Q: The target is ferrous iron transport protein A from Bacillota: MEQKQSRQRQHGKYSLYTAPDNCRYTVAAVPDVKILNSLGFYPGTVIHKKKRYRLGGPVLVTSATREIALGKDIASAILVEEDTAI

The starting nanobody is: QVQLVESGGGLVQPGGSLRLSCVASGFDPSTERILMSGWFRQAPGKEREGLSLIMTDGNGVTSYSDSVKGRFTISRDNAKNTVYLQMNSLKPEDTAVYYCVALFLRRGGLYDYWGQGTQVTVSS

This is the structural model for those sequences.
Amino acid sequence: MEQKQSRQRQHGKYSLYTAPDNCRYTVAAVPDVKILNSLGFYPGTVIHKKKRYRLGGPVLVTSATREIALGKDIASAILVEEDTAI
Amino acid sequence: QVQLVESGGGLVQPGGSLRLSCVASGFDPSTERILMSGWFRQAPGKEREGLSLIMTDGNGVTSYSDSVKGRFTISRDNAKNTVYLQMNSLKPEDTAVYYCVALFLRRGGLYDYWGQGTQVTVSS
């Protein structure tokens, strides 16, 4: 509860890097670069974050039919929202 | 400023091999860092397809599309700012223009750069 004042979850959005593992998310924002869009990372896309490896390791993400390991800097730049109706 | 130059394409028989190279230049390594490099291809009338990626922001982790897994190998030489794609067991359906790509962390954010492409033709 005390972390409500922190900027970790601004406007109900998470950095993909810090977002809880083993959850589905909708991409809310992504850097405007073609390579990420070509890999299926654009606003509105549903993805599944499987896990973040320890020691600054990559984030394992499943999008449609492919599994991609994204490094810390890339995963930190992607913002996501929970993929559930409230 | 940043340039990616592919080489190593050409005509090859089915079952043959090619090694593509991509040299990155025109950046300041003291302030600019490559986060990810990779290879895409585009055959006539088809959408661009991602083939393989190699992360520098994840201890060199590689990934491959199912269409090339087991046949293609991506690798990097950091000293030369060069990424390679070793293509073995080539098939006619591998005929395409192959593009090198890189994602940089620069002042002001993330930027991607694409090479001009190199033609690979697999023909019996």
């Amino acid at each position: 509860m005390e972390q409500k004042q922190s900027r970790q979850r601004q406007h109900g959005k998470y950095s993909l890097y810090t977002a809880p593992d083993n959850c589905r998310y909708t991409v809310a924002a992504v850097p405007d670069v073609k390579i990420l869009n070509s890999l299926g990372f654009y606003p509105g896309t549903v993805i599944h974050k499987k896990k973040r490896y320890r020691l600054g390791g990559p984030v394992l993400v499943t999008s449609a039919t492919r599994e991609i390991a994204l490094g810390k800097d890339i995963a930190s730049a992607i913002l996501v929202e929970e993929d559930t109706a409230i | 400023q940043v340039q990616l130059v592919e080489s190593g394409g050409g005509l090859v028989q089915p079952g043959g091999s090619l090694r593509l190279s991509c040299v990155a230049s025109g950046f300041d390594p003291s302030t600019e860092r490559i986060l990810m490099s990779g290879w895409f291809r585009q055959a006539p009338g088809k959408e661009r397809e991602g083939l393989s990626l190699i992360m520098t922001d994840g201890n060199g982790v590689t990934s491959y599309s199912d269409s090339v897994k087991g046949r293609f190998t991506i690798s990097r030489d950091n000293a030369k700012n060069t990424v390679y794609l070793q293509m073995n067991s080539l098939k006619p359906e591998d005929t395409a223009v192959y593009y090198c790509v890189a994602l940089f962390l620069r002042r002001g954010g993330l930027y991607d750069y694409w090479g001009q492409g190199t033609q690979v033709t697999v023909s019996s």

All structures here are predictions, and effects on binding are calculated from them rather than measured.

What does G58Y do, numbering each chain sequentially?

A: G58Y is predicted to strengthen binding and becomes the current lead. In CDR2, glycine has no stable partner. Tyrosine lies against target G57, P58 and G71 and hydrogen-bonds to the backbone of target G56 and K72, so its reach probably helps in this pose.

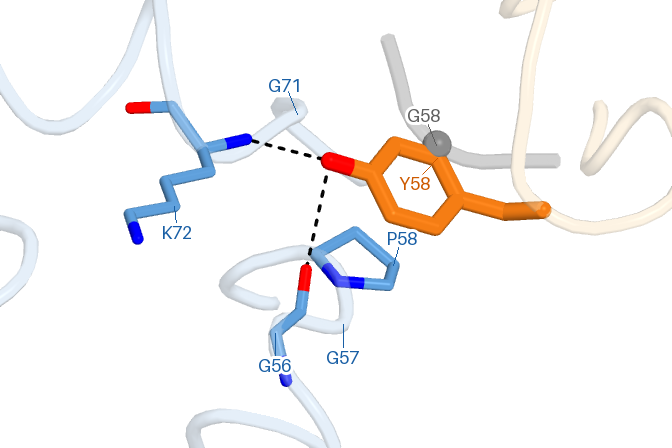
G58Y with target G56, G57, P58, G71 and K72, showing the old residue in gray, the new in orange and the target in blue. Only one of the repeated predictions is pictured each time, with dashes for its possible hydrogen bonds; the description keeps to bonds found in a majority of the models.

Q: What about D112I, in CDR3?

A: D112I greatly underperforms in silico. The aspartate rests against target V33, K34 and I35, hydrogen-bonding to the backbone of the latter two where a helix begins. Exposed backbone amides at helix starts suit a carboxylate. Isoleucine's side chain cannot accept such bonds, which may be why no reliable pose emerges.

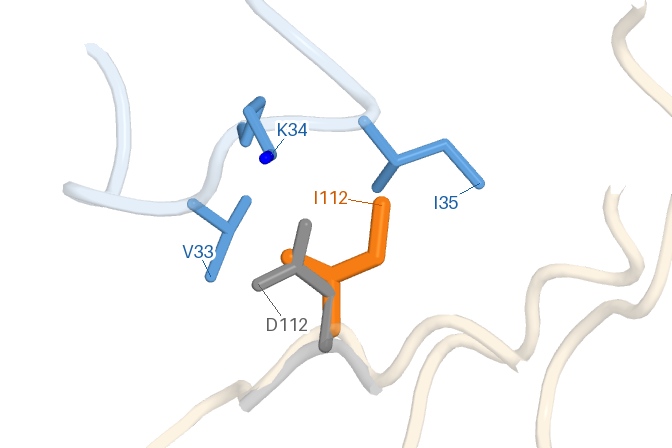
D112I, overlaid on the earlier pose, with target V33, K34 and I35.

Q: And G60I+D112E?

A: The calculation favors G60I+D112E, which joins Y58 in the current lead. Glutamate keeps the aspartate's contacts, while I60 in CDR2 newly grazes target A69. The pose shifts: binder L53 reaches target I35, and binder F40 leaves target I35 and L39. Neither edit can be credited alone.

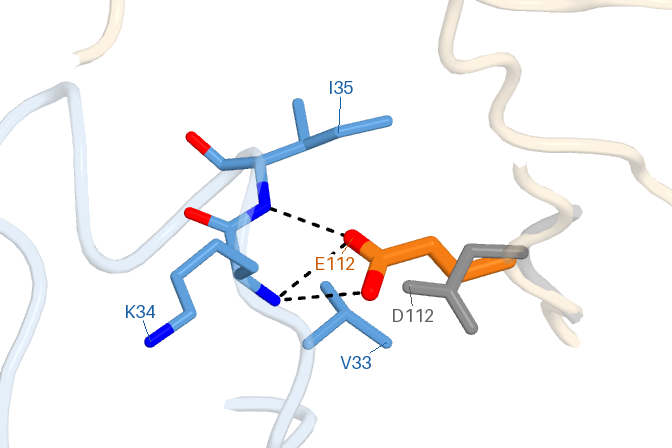
D112E with target V33, K34 and I35, the old binder overlaid on the new pose.

Q: How does M36W fare?

A: M36W sharply reduces predicted binding. This CDR1 methionine nestles against target I35 and I74, whereas the tryptophan candidate cannot be placed with confidence. A flexible chain probably fits these branched hydrophobic residues better than a rigid ring.

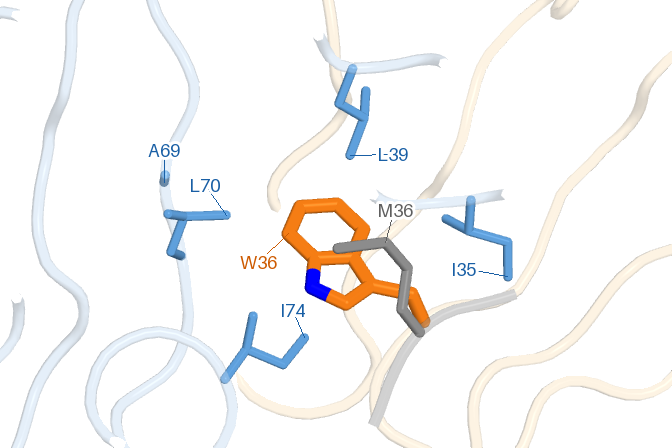
M36W with target I35, L39, A69, L70 and I74.

Q: What happens with L53D+L103N?

A: L53D+L103N is far inferior by the score. L53 in CDR2 covers target I35 and L39, and L103 in CDR3 covers target V33 and I74. The candidate's pose is uncertain. Polar replacements likely suit this greasy surface poorly, though either could be responsible.

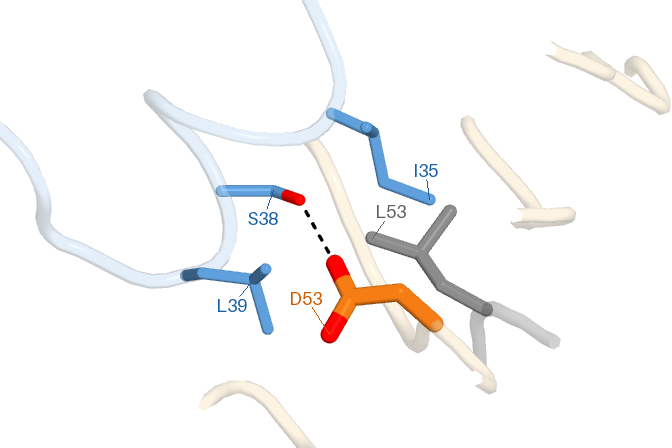
L53D with target I35, S38 and L39.

Q: What does L105I+Y111R do?

A: L105I+Y111R leaves predicted binding essentially unchanged, so the current lead stays. In CDR3, leucine and isoleucine at 105 both touch target D73, and neither residue at 111 has a lasting contact.

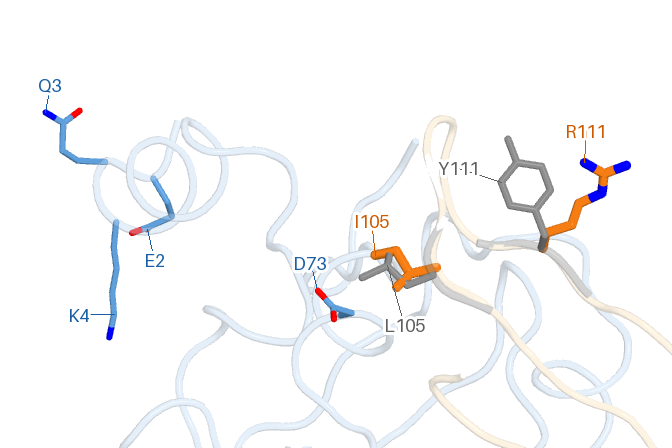
L105I+Y111R with target E2, Q3, K4 and D73.

Q: And R33V+T62F?

A: R33V+T62F performs about the same in silico and is not kept. In CDR1, valine gives up R33's salt bridge to target D73. In CDR2, phenylalanine replaces threonine's glancing contacts with packing against target L39, R66 and I68. Loss and gain may cancel, or both may matter little.

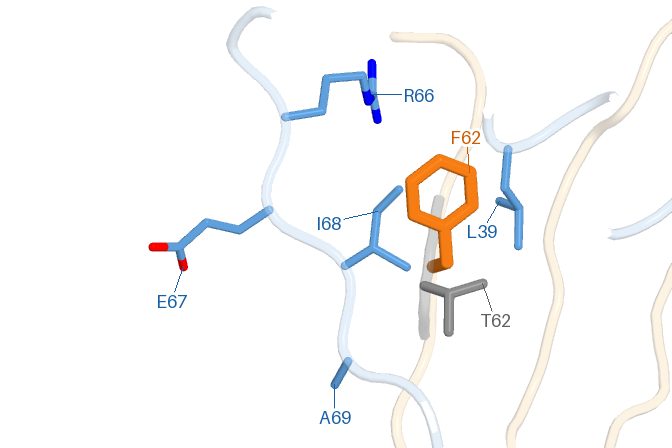
T62F with target L39, R66, E67, I68 and A69.

Q: What comes of E112A?

A: E112A is predicted to weaken binding greatly. Alanine lacks the carboxylate that bonds to the backbone of target K34 and I35, and no dependable pose remains. As with isoleucine, losing those bonds is the likely cause.

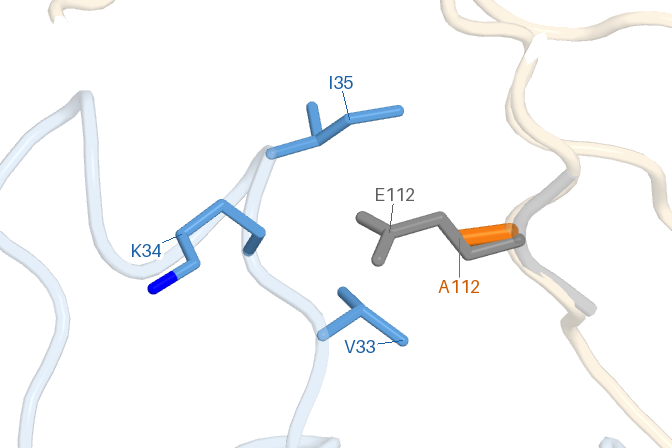
E112A, overlaid on the earlier pose, with target V33, K34 and I35.

Q: How about M36Y+Y111T?

A: The calculation strongly disfavors M36Y+Y111T. Y36 retains methionine's contact with target I74 and hydrogen-bonds to the backbone of target G71, but loses target I35. Binder M55 also moves from target L70 to P58. Binder position 111 stays unengaged, so suspicion falls on the ring at 36.

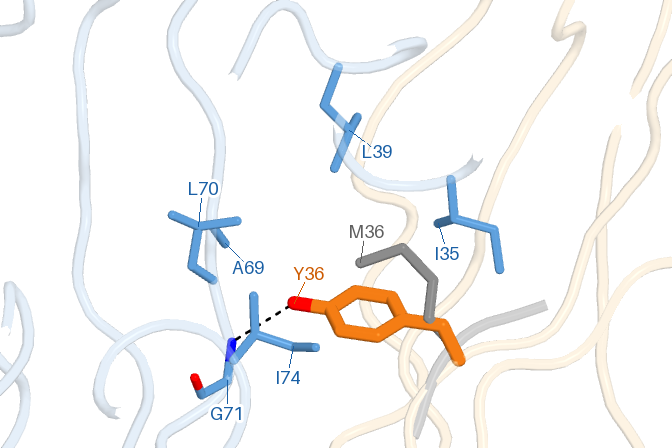
M36Y with target I35, L39, A69, L70, G71 and I74.

Q: What does G108Q+L110Q do?

A: G108Q+L110Q underperforms by a wide margin in silico. In CDR3, G108 has no regular partner and L110 only brushes target P31, I74 and A77, yet the glutamines leave the pose unresolved. These sparse contacts do not explain the drop.

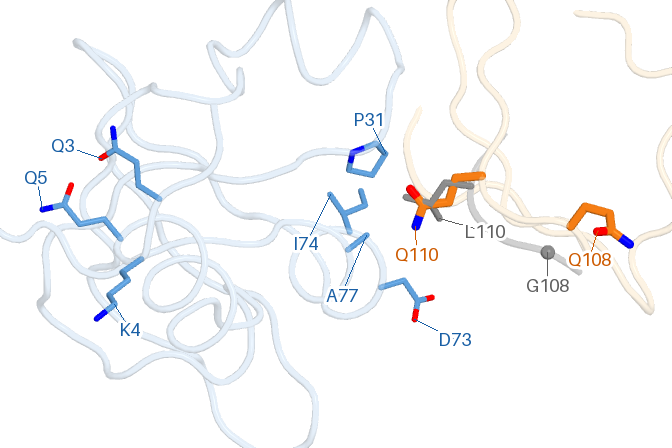
G108Q+L110Q with target Q3, K4, Q5, P31, D73, I74 and A77.

Q: And Y58R+V101L?

A: Predicted binding is much reduced with Y58R+V101L. Binder Y58 touches target P58 and bonds to the backbone of target G56, while V101 in CDR3 meets target I35. The candidate has no trustworthy pose. Arginine may suit that loop poorly, or leucine may crowd the helix.

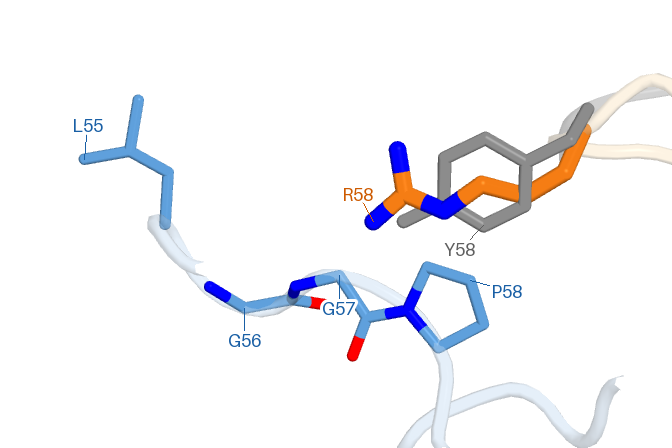
Y58R, overlaid on the earlier pose, with target L55, G56, G57 and P58.

Q: How does M36F+E112D compare?

A: By the score, M36F+E112D is far inferior. Methionine's contacts with target I35 and I74 and glutamate's backbone bonds give way to an uncertain pose. Aspartate makes those bonds in the starting design, so another ring at 36 is the likelier cause, though it is not isolated.

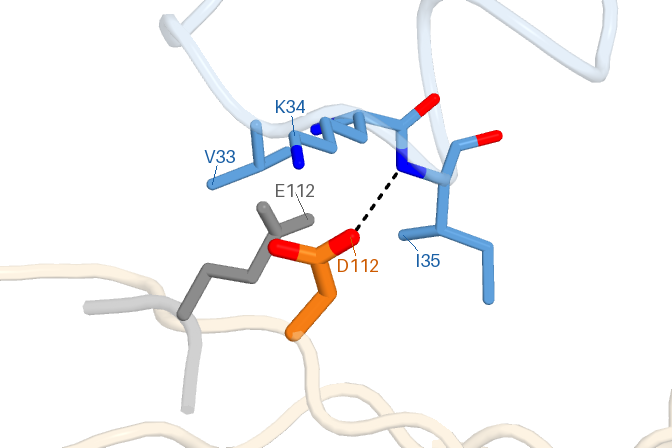
E112D with target V33, K34 and I35.

Q: What about L105H?

A: L105H is about level by the score and is not carried forward. Histidine keeps leucine's contact with target D73 and adds a hydrogen bond to it. That bond may merely replace one to water.

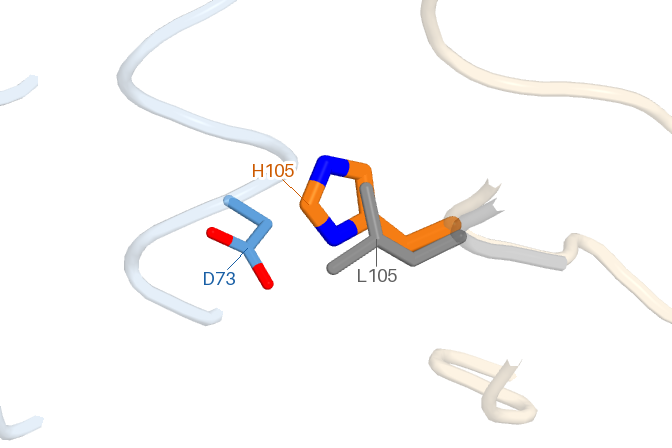
L105H with target D73.

Q: What happens with M55G+Y58G?

A: M55G+Y58G outperforms the current lead in silico and replaces it. Binder position 55 loses its contacts with target L70 and I74. Position 58 loses its bond to target G56 and only skims target P58, A69, L70 and G71. However, the pose shifts: binder N59 hydrogen-bonds to the backbone of target G71, and binder I60 pairs backbone to backbone with target A69. The glycines may together let CDR2 settle against the target's strand.

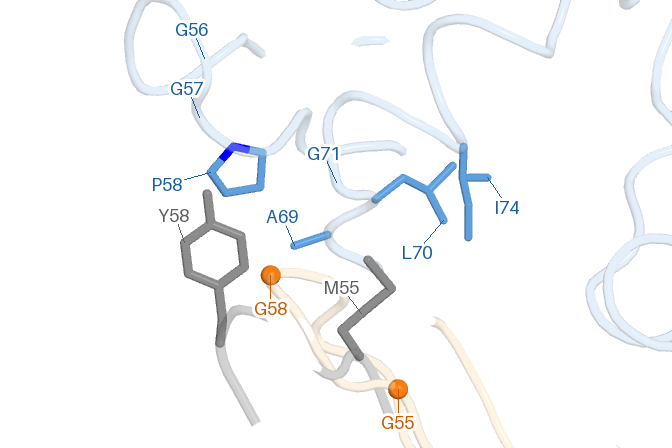
M55G+Y58G with target G56, G57, P58, A69, L70, G71 and I74.

Q: And L53R+L110Y?

A: L53R+L110Y is heavily disfavored by the calculation. Binder L53 lies against target I35 and L39, and binder L110 now against target I74, but the candidate cannot be reliably positioned. Burying a charge or adding bulk could each disturb this hydrophobic patch.

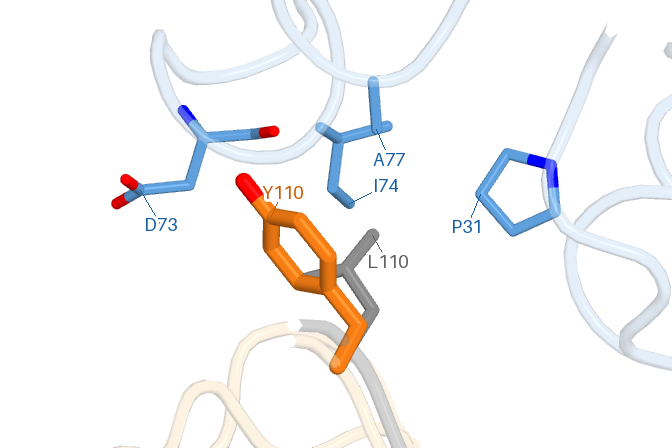
L110Y, overlaid on the earlier pose, with target P31, D73, I74 and A77.

Q: What does L53F+L103F do?

A: L53F+L103F is predicted to weaken binding severely. The leucines together cover target V33, I35, L36, L39 and I74, while the phenylalanines yield no convincing pose. Both are hydrophobic, so shape seems to matter in at least one position.

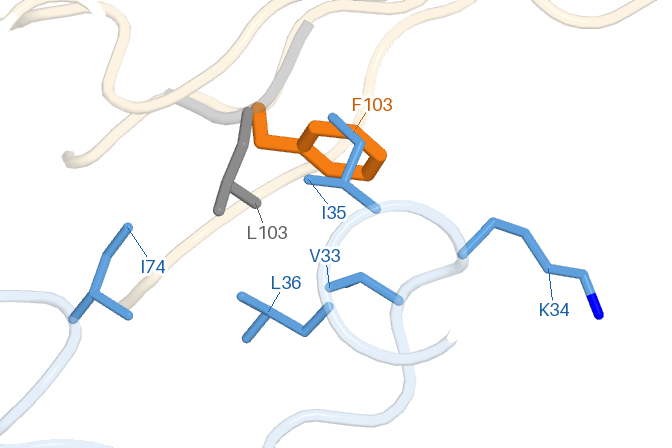
L103F, overlaid on the earlier pose, with target V33, K34, I35, L36 and I74.

Q: How about G58A+L103F?

A: G58A+L103F greatly reduces predicted binding. Binder G58 sits lightly against the target, and binder L103 meets target V33, L36 and I74; with the edits, placement is uncertain. A second drop involving F103 suggests crowding there, although alanine might also hinder CDR2.

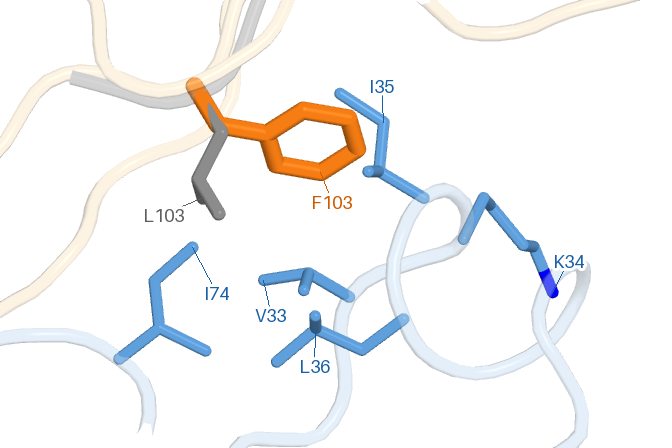
L103F from this candidate, overlaid on the earlier pose, with target V33, K34, I35, L36 and I74.

Q: Which design is best overall?

A: The current lead, far superior to the start by the score and with a confidently predicted interface. It carries M55G+G60I+D112E, with position 58 back to glycine.

Its sequence is: QVQLVESGGGLVQPGGSLRLSCVASGFDPSTERILMSGWFRQAPGKEREGLSLIGTDGNIVTSYSDSVKGRFTISRDNAKNTVYLQMNSLKPEDTAVYYCVALFLRRGGLYEYWGQGTQVTVSS

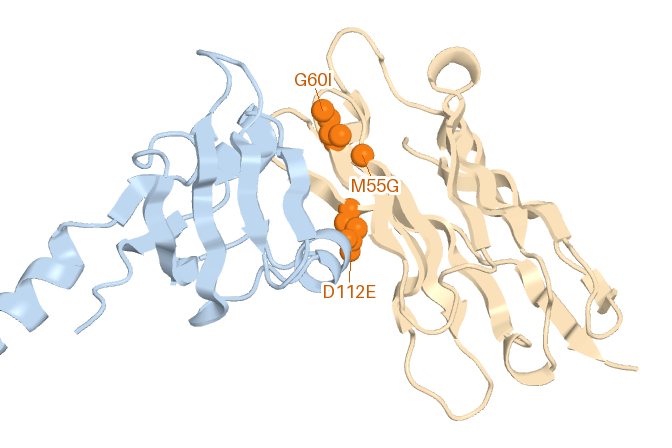
The final complex, with the target pale blue, the binder pale orange and side chains that differ from the start as orange spheres.

Q: What does this target want from a binder?

A: The predictions favor nonaromatic hydrophobic side chains over target V33, I35, L36, L39 and I74, supplied by binder L35, M36, L53, V101, L103 and L110. They favor a carboxylate at binder 112, glutamate in the best design, to meet the backbone of target K34 and I35. In CDR2, they favor glycines at 55 and 58 together, with N59 and I60 bonding to the backbone of target G71 and A69. Binder 105 tolerates some variety, and the salt bridge from binder R33 may be replaceable.

They disfavor removing the acid at binder 112 or placing an aromatic ring at 36. Polar, charged or aromatic replacements at binder 53, 103 and 110 also look best avoided, though that evidence comes only from paired edits.